Substitutions in a minibinder against a DUF469 protein

The binder covers a glycine-rich stretch of β-sheet on its target, a DUF469 domain-containing protein from Pseudomonadaceae. Beside the sheet lie a helix of mixed acidic and hydrophobic residues and several loops, including an aromatic C-terminal tail.

Target sequence: MKFLTPEQMEKPRKRRLRKKLRLGEFQEFGFSFELTYDRNALSHDDALDHLIDFVEAQGWVFGGGGSPEQAEISGYLCLARVGSLDEADRESARLWLEAQPWCKTFEVGPLSDCWHNFFE

The starting design, a three-helix minibinder of 73 residues: MEIEELLKDIGFYYKRLIKSIKDADDYTLLKLERSSFQFLAEFFKKNFPKLSDEEIEELAKKEVKEIIEKAFQ

Computed backbone of the complex, before any changes:
């Protein structure tokens, strides 16, 4: 499976093809995040478990991981079913991370297409 | 190496998420695969900037396939 360039994504196509390729109104968006945690407060696996608990509660999925040596976790979030995450979901993730006493730093990335384009 | 630690975490995460999704269907598993690909591709882009986009795509696809195969053993 090849992802499309931004130029190729903009080419006009019939609805059936847009749906098959997940373009236009059939696009699905997600976003990335990064965090560092306090290794004195919890283990790497505990931090990962807490993150997974949050993600599952939202109905999202999470592809990611990190480095216990660097006390880092990062990943990509998207909806578990057909559909997109949006700016409200980005804010929910930001607020949740801000609330975690074990989370030292974090960054929530911009929305991007789950299927085609994230190299911009 | 850092890549090996990332792969362990992705595998752990796959197993945990698959186990906890009550009505996991083929689309949910596809989205999990896709989110893992996106993460690994971003990681390779950031940490191995000399790789072409095509090389990154091939590498990320290979790694995700191996993780999925291990998760279902």
């Amino acid at each position: 499976m090849k992802f499309l360039t931004p130029e190729q994504m903009e080419k006009p196509r019939k609805r059936r093809l847009r749906k098959k390729l997940r373009l236009g109104e059939f696009q699905e968006f997600g976003f990335s995040f990064e965090l560092t945690y306090d290794r004195n407060a919890l283990s790497h696996d505990d931090a990962l478990d807490h993150l997974i608990d949050f993600v599952e509660a939202q109905g999202w999925v999470f592809g990611g991981g990190g480095s216990p040596e660097q006390a880092e976790i990062s990943g990509y979030l998207c909806l578990a079913r057909v559909g997109s995450l949006d700016e409200a979901d980005r804010e929910s993730a930001r607020l949740w991370l801000e609330a975690q006493p074990w989370c030292k730093t974090f960054e929530v990335g911009p929305l991007s297409d789950c299927w085609h384009n994230f190299f911009e | 190496m850092e890549i090996e630690e990332l792969l362990k975490d992705i595998g752990f995460y796959y197993k945990r998420l698959i186990k906890s999704i009550k009505d996991a269907d083929d689309y949910t598993l596809l989205k999990l695969e896709r989110s893992s690909f996106q993460f690994l591709a971003e990681f390779f882009k950031k940490n191995f900037p000399k790789l072409s986009d095509e090389e990154i795509e091939e590498l990320a696809k290979k790694e995700v396939k191996e993780i999925i195969e291990k998760a279902f053993q």

All complexes here are modeled, and all binding outcomes are predicted from them rather than measured. Each round is compared with the working design, the best so far.

Round 1. My prediction is that Y27E leaves binding about unchanged. On binder helix 2, glutamate trades tyrosine's hydrogen bond to target Glu28 for a salt bridge to Arg22 and still rests against Arg81 and Val82. Repulsion from Glu28 may cancel the gain. The starting design stays.

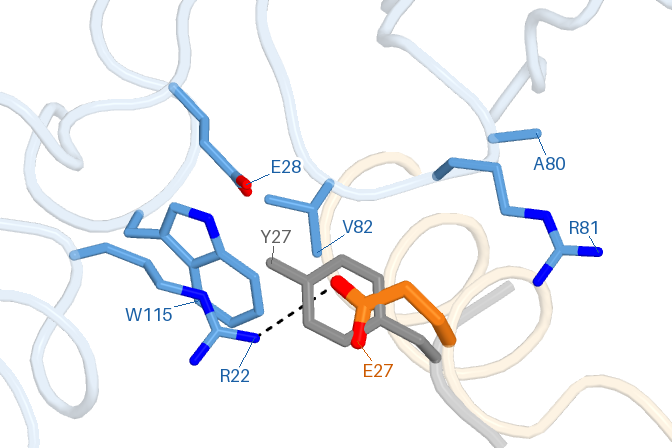
Y27E, with the old side chain gray, the new one orange, and target residues including Arg22, Glu28 and Arg81 blue. Only one of the repeated predictions is pictured each time, with dashes for its possible hydrogen bonds; the text follows the consensus of the predictions, so the two can differ.

Round 2. R16K/L17M/D53N is predicted to strengthen binding. On binder helix 1, Lys16 keeps arginine's contacts with target Asp49 and Ile52, gives up target Asp53 and adds Leu48. Binder Met17 reaches target Ile52 and Val55, plausibly better hydrophobic partners than the Glu56 that leucine met. On helix 3, binder Asn53 adds a contact with target Phe3. No single substitution can take the credit, and all three enter the working design.

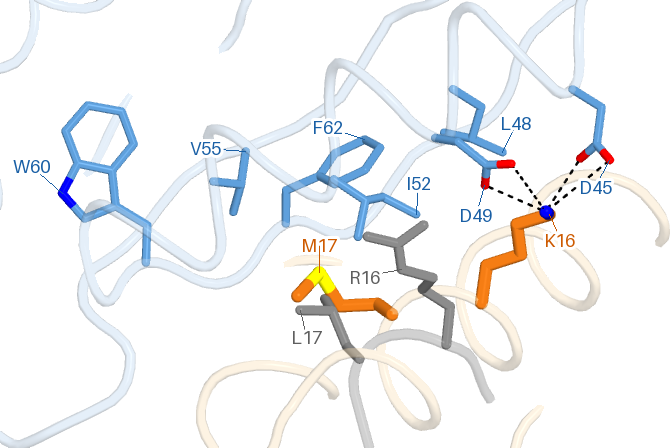
R16K and L17M with target Asp45, Leu48, Asp49, Ile52 and Val55.

Round 3. K22Y/K31I/N53M produces much looser predicted binding and is dropped. Binder Lys31, on helix 2, pairs with target Glu28 and hydrogen-bonds to the backbone of Leu79, Arg81 and Gly83. Isoleucine offers only nonpolar contact, probably the main cost, though it is not tested alone. Binder Tyr22 finds no lasting partner, and Met53 loses target Phe3.

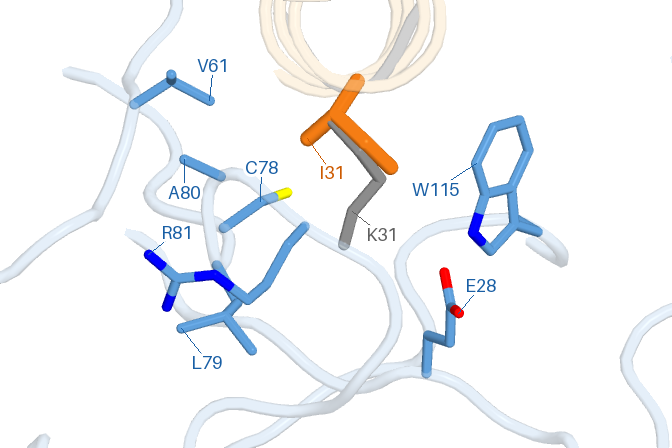
K31I with target Glu28, Val61, Cys78, Leu79 and Trp115.

Round 4. Q38E is expected to make the binder less potent. Glutamate on helix 2 still lies against target Tyr76 and Cys114 but loses the hydrogen bonds to Asn117 and the Asp113 backbone. The site seems to need the amide's hydrogen-bond donor, which a carboxylate lacks. Glutamine stays.

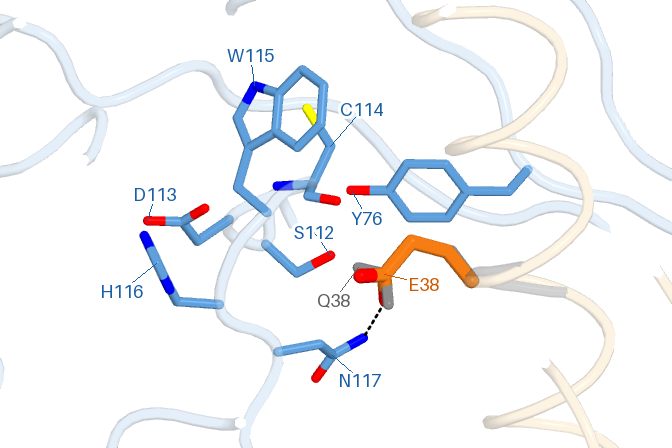
Q38E with target Tyr76, Asp113, Cys114 and Asn117.

Round 5. In the Y13Q variant, predicted recognition of the target is better. Tyrosine on helix 1 lies across the sheet and hydrogen-bonds to target His44, whereas glutamine bonds to the backbone of Phe62 and Gly64. Glycines leave the main chain accessible, which likely suits a slim amide able to both donate and accept hydrogen bonds. Y13Q joins the working design.

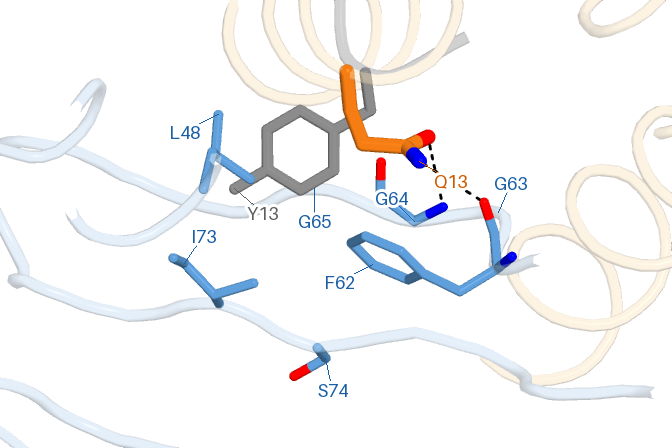
Y13Q with target Leu48, Phe62, Gly63 and Gly64.

Round 6. In terms of predicted binding, L6Q/F48Y/E57S is a step backward and is set aside. Binder Gln6 only grazes target Gly66, where leucine sat closely, and binder Ser57 loses target Phe3. Binder loop position 48 has no stable target contact with either ring. This round cannot apportion the loss.

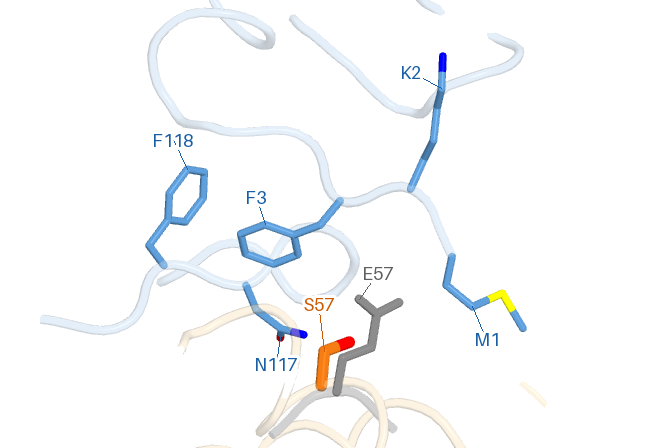
E57S with target Met1, Lys2, Phe3 and Phe118.

Round 7. My prediction is that D23E greatly weakens binding. Aspartate in this binder loop only brushes target Arg81, and glutamate holds no contact. Helix 1 loses some packing against target Gly66 and His44, but the local contacts do not explain so large an effect. Aspartate stays.

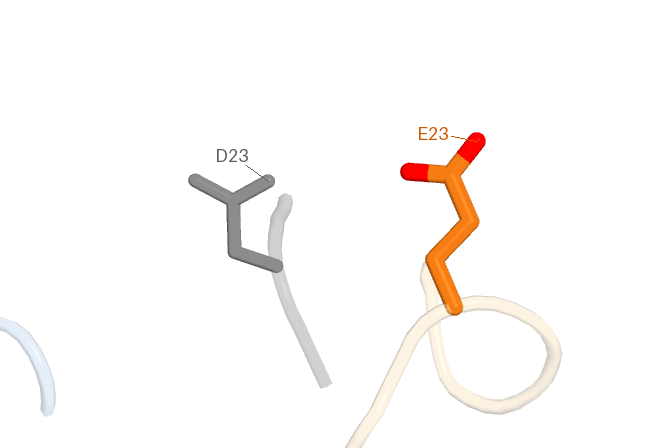
D23E, with the old binder laid onto the new pose and no target residue close enough to draw.

Round 8. D9I is predicted to weaken binding and is not kept. Binder Asp9, on helix 1, hydrogen-bonds to target His44 and the Gly66 backbone. Isoleucine lies against target Gly65, Gly66 and Pro68, but this packing apparently cannot repay the lost polar bonds.

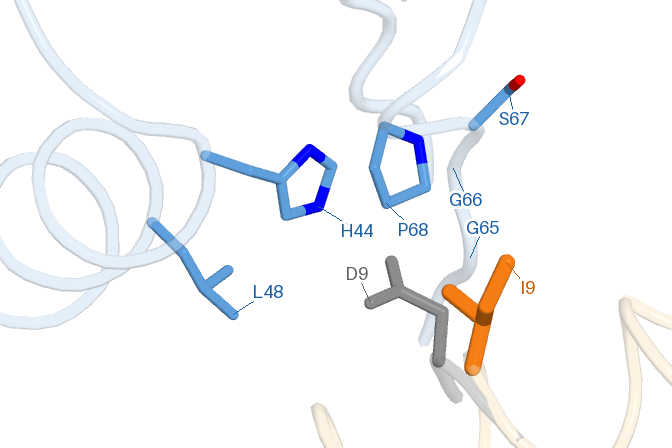
D9I with target His44, Gly65, Gly66 and Pro68.

Round 9. E5R/I10K/S20K produces far looser modeled binding and is discarded. On helix 1, Lys20 gains a salt bridge to target Asp53, while binder Arg5 finds no partner. Binder Lys10 gives up isoleucine's fit against target Gly64, and the binder's N-terminal end loses its hold on target Gly66 and Ser67. A charge at position 10 may be poorly tolerated, but its effect is not isolated.

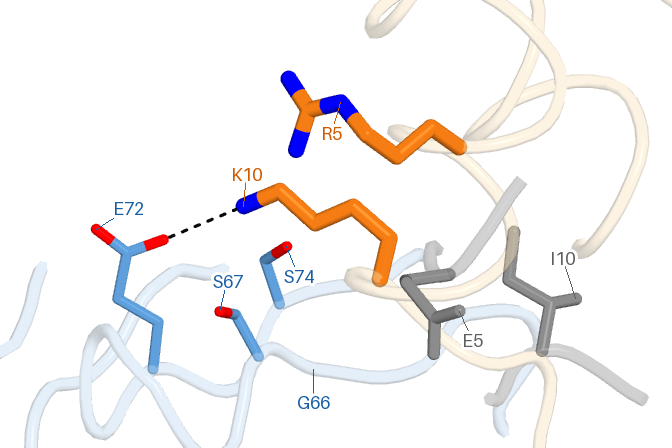
I10K and E5R near target Gly66, Ser67, Glu72 and Ser74, with the old binder laid onto the new pose.

Round 10. E57S alone is expected to leave the binder about equally potent. Serine on helix 3 touches target Phe3 here, as glutamate does, so the charge seems dispensable. The loss in round 6 therefore probably involves the other substitutions. The working design is unchanged.

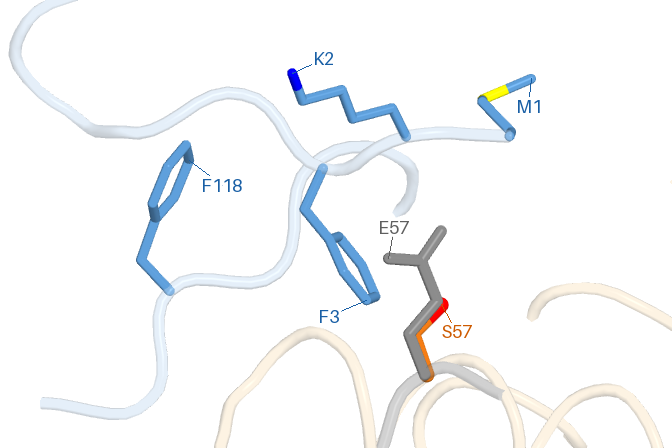
E57S with target Met1, Lys2, Phe3 and Phe118.

Round 11. In the E42K variant, predicted recognition is much poorer. Glutamate on helix 2 only skims target Ser32, Tyr76 and Ser112, and lysine gains a hydrogen bond to Ser32. Elsewhere, binder Lys16 loses its salt bridge to target Asp45, and binder Ile56 leaves target Phe118. These shifts do not clearly account for the size of the drop. Glutamate stays.

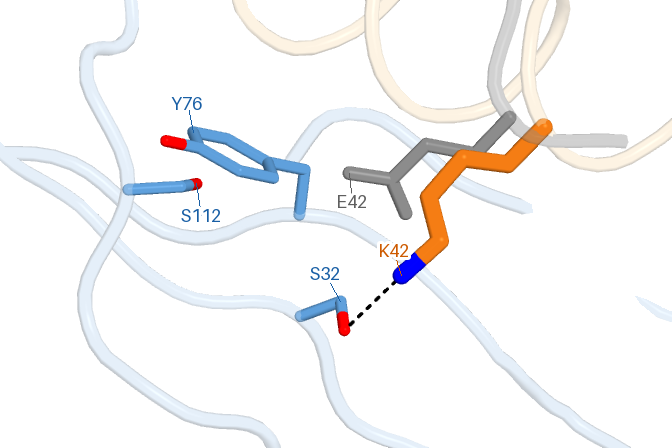
E42K with target Ser32, Tyr76 and Ser112.

Round 12. For computed binding, I10S is a step backward. Packing against target Gly64 gives way to a hydrogen bond from the binder backbone to target Ser67, and binder Gln13 loses its bonds to the strand. Isoleucine's bulk may help seat helix 1, and it is retained.

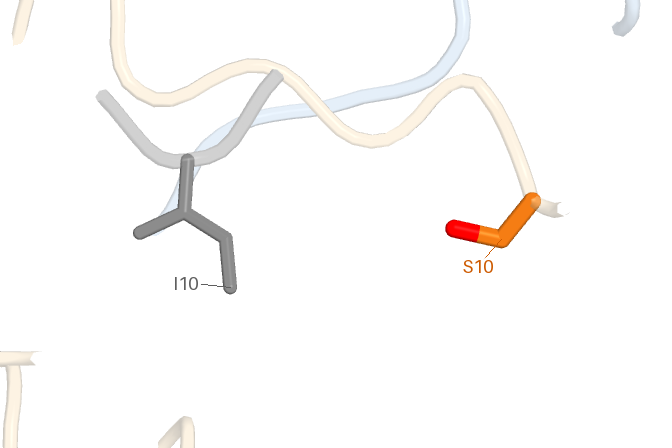
I10S, with the old binder laid onto the new pose and no target residue close enough to draw.

Round 13. My prediction is that L6Q alone weakens binding. Glutamine on helix 1 still meets target Gly66, but binder Met1 no longer does. A nonpolar side chain may cover this glycine better, which also fits round 6. Leucine stays.

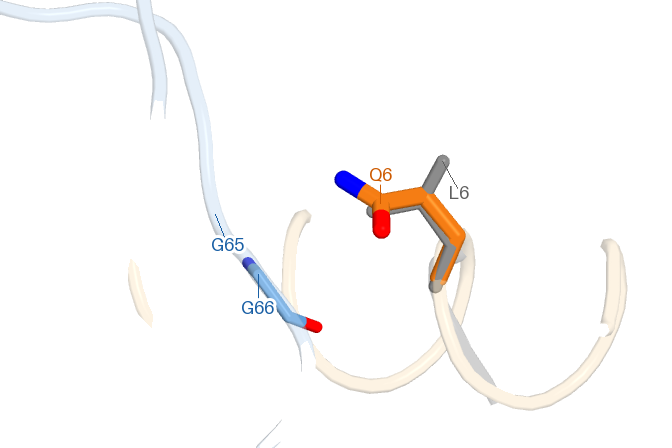
L6Q with target Gly65 and Gly66.

Round 14. F37Y is predicted to leave binding about the same and is not adopted. This helix 2 residue exchanges packing against target Phe118 for a hydrogen bond to Asn117, apparently an even trade.

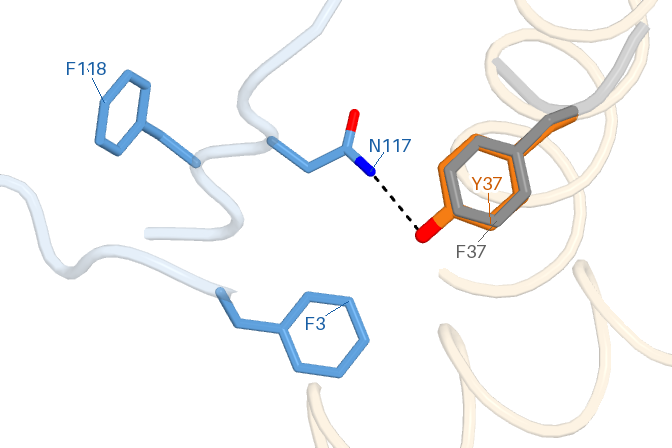
F37Y with target Phe3, Asn117 and Phe118.

Round 15. I10L/I21H/T28V produces looser computed binding and is dropped. Binder Leu10 preserves the contact with target Gly64, and binder His21, in a loop, settles against target Glu56. On helix 2, Val28 still touches target Ala80 but lacks the hydroxyl that bonds threonine to its backbone. That is a plausible cause, though not a separately tested one.

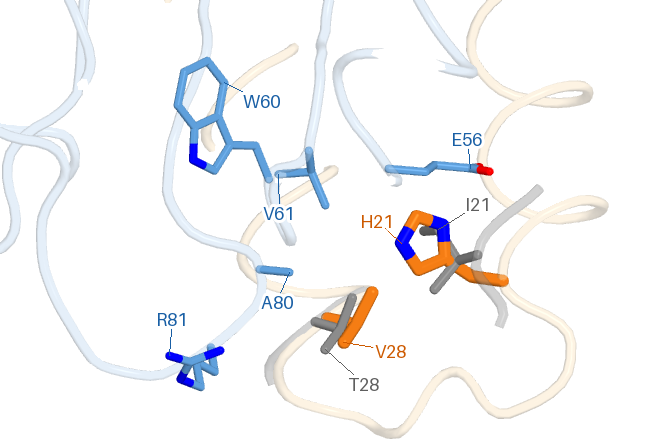
T28V and I21H with target Glu56, Val61, Ala80 and Arg81.

Round 16. Q13Y/M17I/R34K is expected to make the binder far less potent and is not kept. Binder Tyr13 retains a backbone hydrogen bond to target Phe62 but loses the one to Gly64. Binder Ile17 no longer reaches target Ile52 and Val55. Binder Lys34, on helix 2, stays against target Trp115 without arginine's bonds to the Cys114 and Trp115 backbone. Any of these losses could contribute.

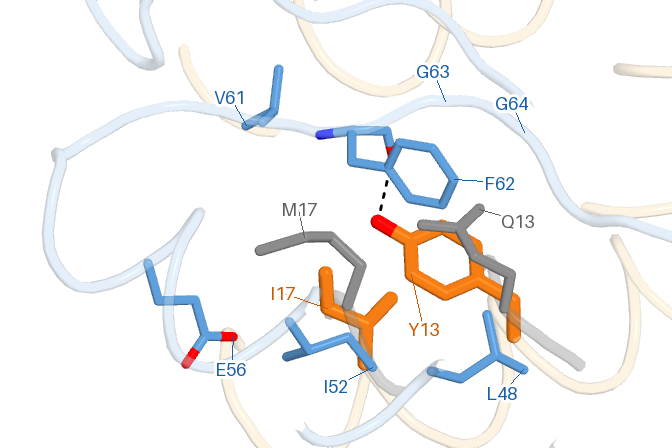
Q13Y and M17I with target Ile52, Glu56, Phe62 and Gly64.

Round 17. In the Y27R/L32I/R34Y variant, modeled recognition is much poorer. Binder Arg27 pairs with target Glu28 but sits near the like charge of Arg22, while binder Ile32 keeps leucine's contact with target Val61. Binder Tyr34 reaches the target's N-terminus but loses the backbone bonds to Cys114 and Trp115. That loss, shared with round 16, suggests that arginine matters here without proving it. The working design stands.

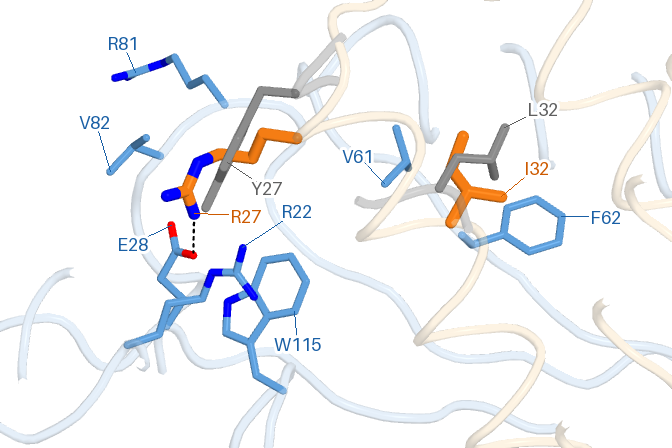
Y27R and L32I with target Arg22, Glu28, Val61 and Val82.

Round 18. In terms of predicted binding, K16V is a large step backward. Binder Lys16 bridges to target Asp45 and Asp49 while its hydrocarbon stem lies along Leu48 and Ile52. Valine keeps none of this, presumably because it is short and uncharged, and the binder shifts on the target. Lysine stays.

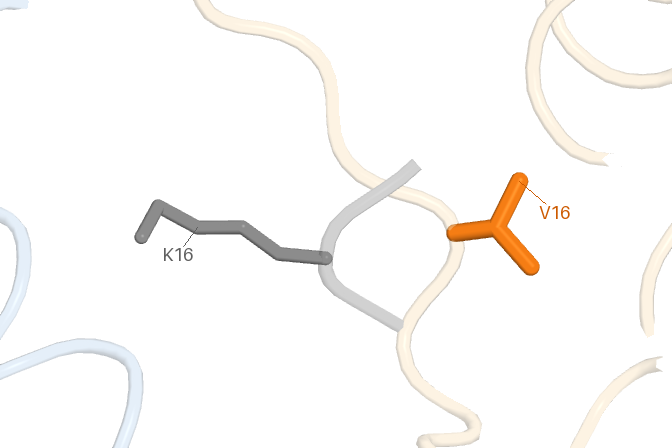
K16V, with the old binder laid onto the new pose and no target residue close enough to draw.

The best design carries Y13Q/R16K/L17M/D53N, from rounds 2 and 5. It is predicted to bind far better than the starting design, and its interface is modeled with confidence.

Final sequence: MEIEELLKDIGFQYKKMIKSIKDADDYTLLKLERSSFQFLAEFFKKNFPKLSNEEIEELAKKEVKEIIEKAFQ

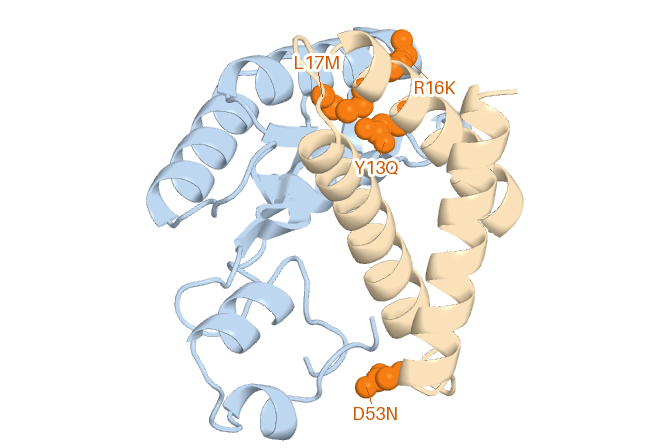
The final complex, with the target pale blue, the binder pale orange and the substituted side chains as orange spheres.

The predictions favor a binder that hydrogen-bonds to this target's accessible backbone. On binder helix 1, that means glutamine at 13 and aspartate at 9, with nonpolar Leu6 and Ile10 covering the target's glycines. Facing the acidic helix, they favor a long, positive side chain at binder position 16 and, less certainly, a flexible hydrophobic one at 17.

On binder helix 2, they favor an amide at 38. Grouped substitutions also point to Thr28, Lys31 and Arg34 as donors to the backbone of the target's loops. The binder tolerates glutamate at 27, tyrosine at 37 and serine at 57 without predicted gain. The models argue against removing backbone hydrogen bonds, placing polar residues at 6 or 10, or shortening Lys16 to valine. They also disfavor D23E and E42K, so a binder residue with little target contact is not necessarily free to change.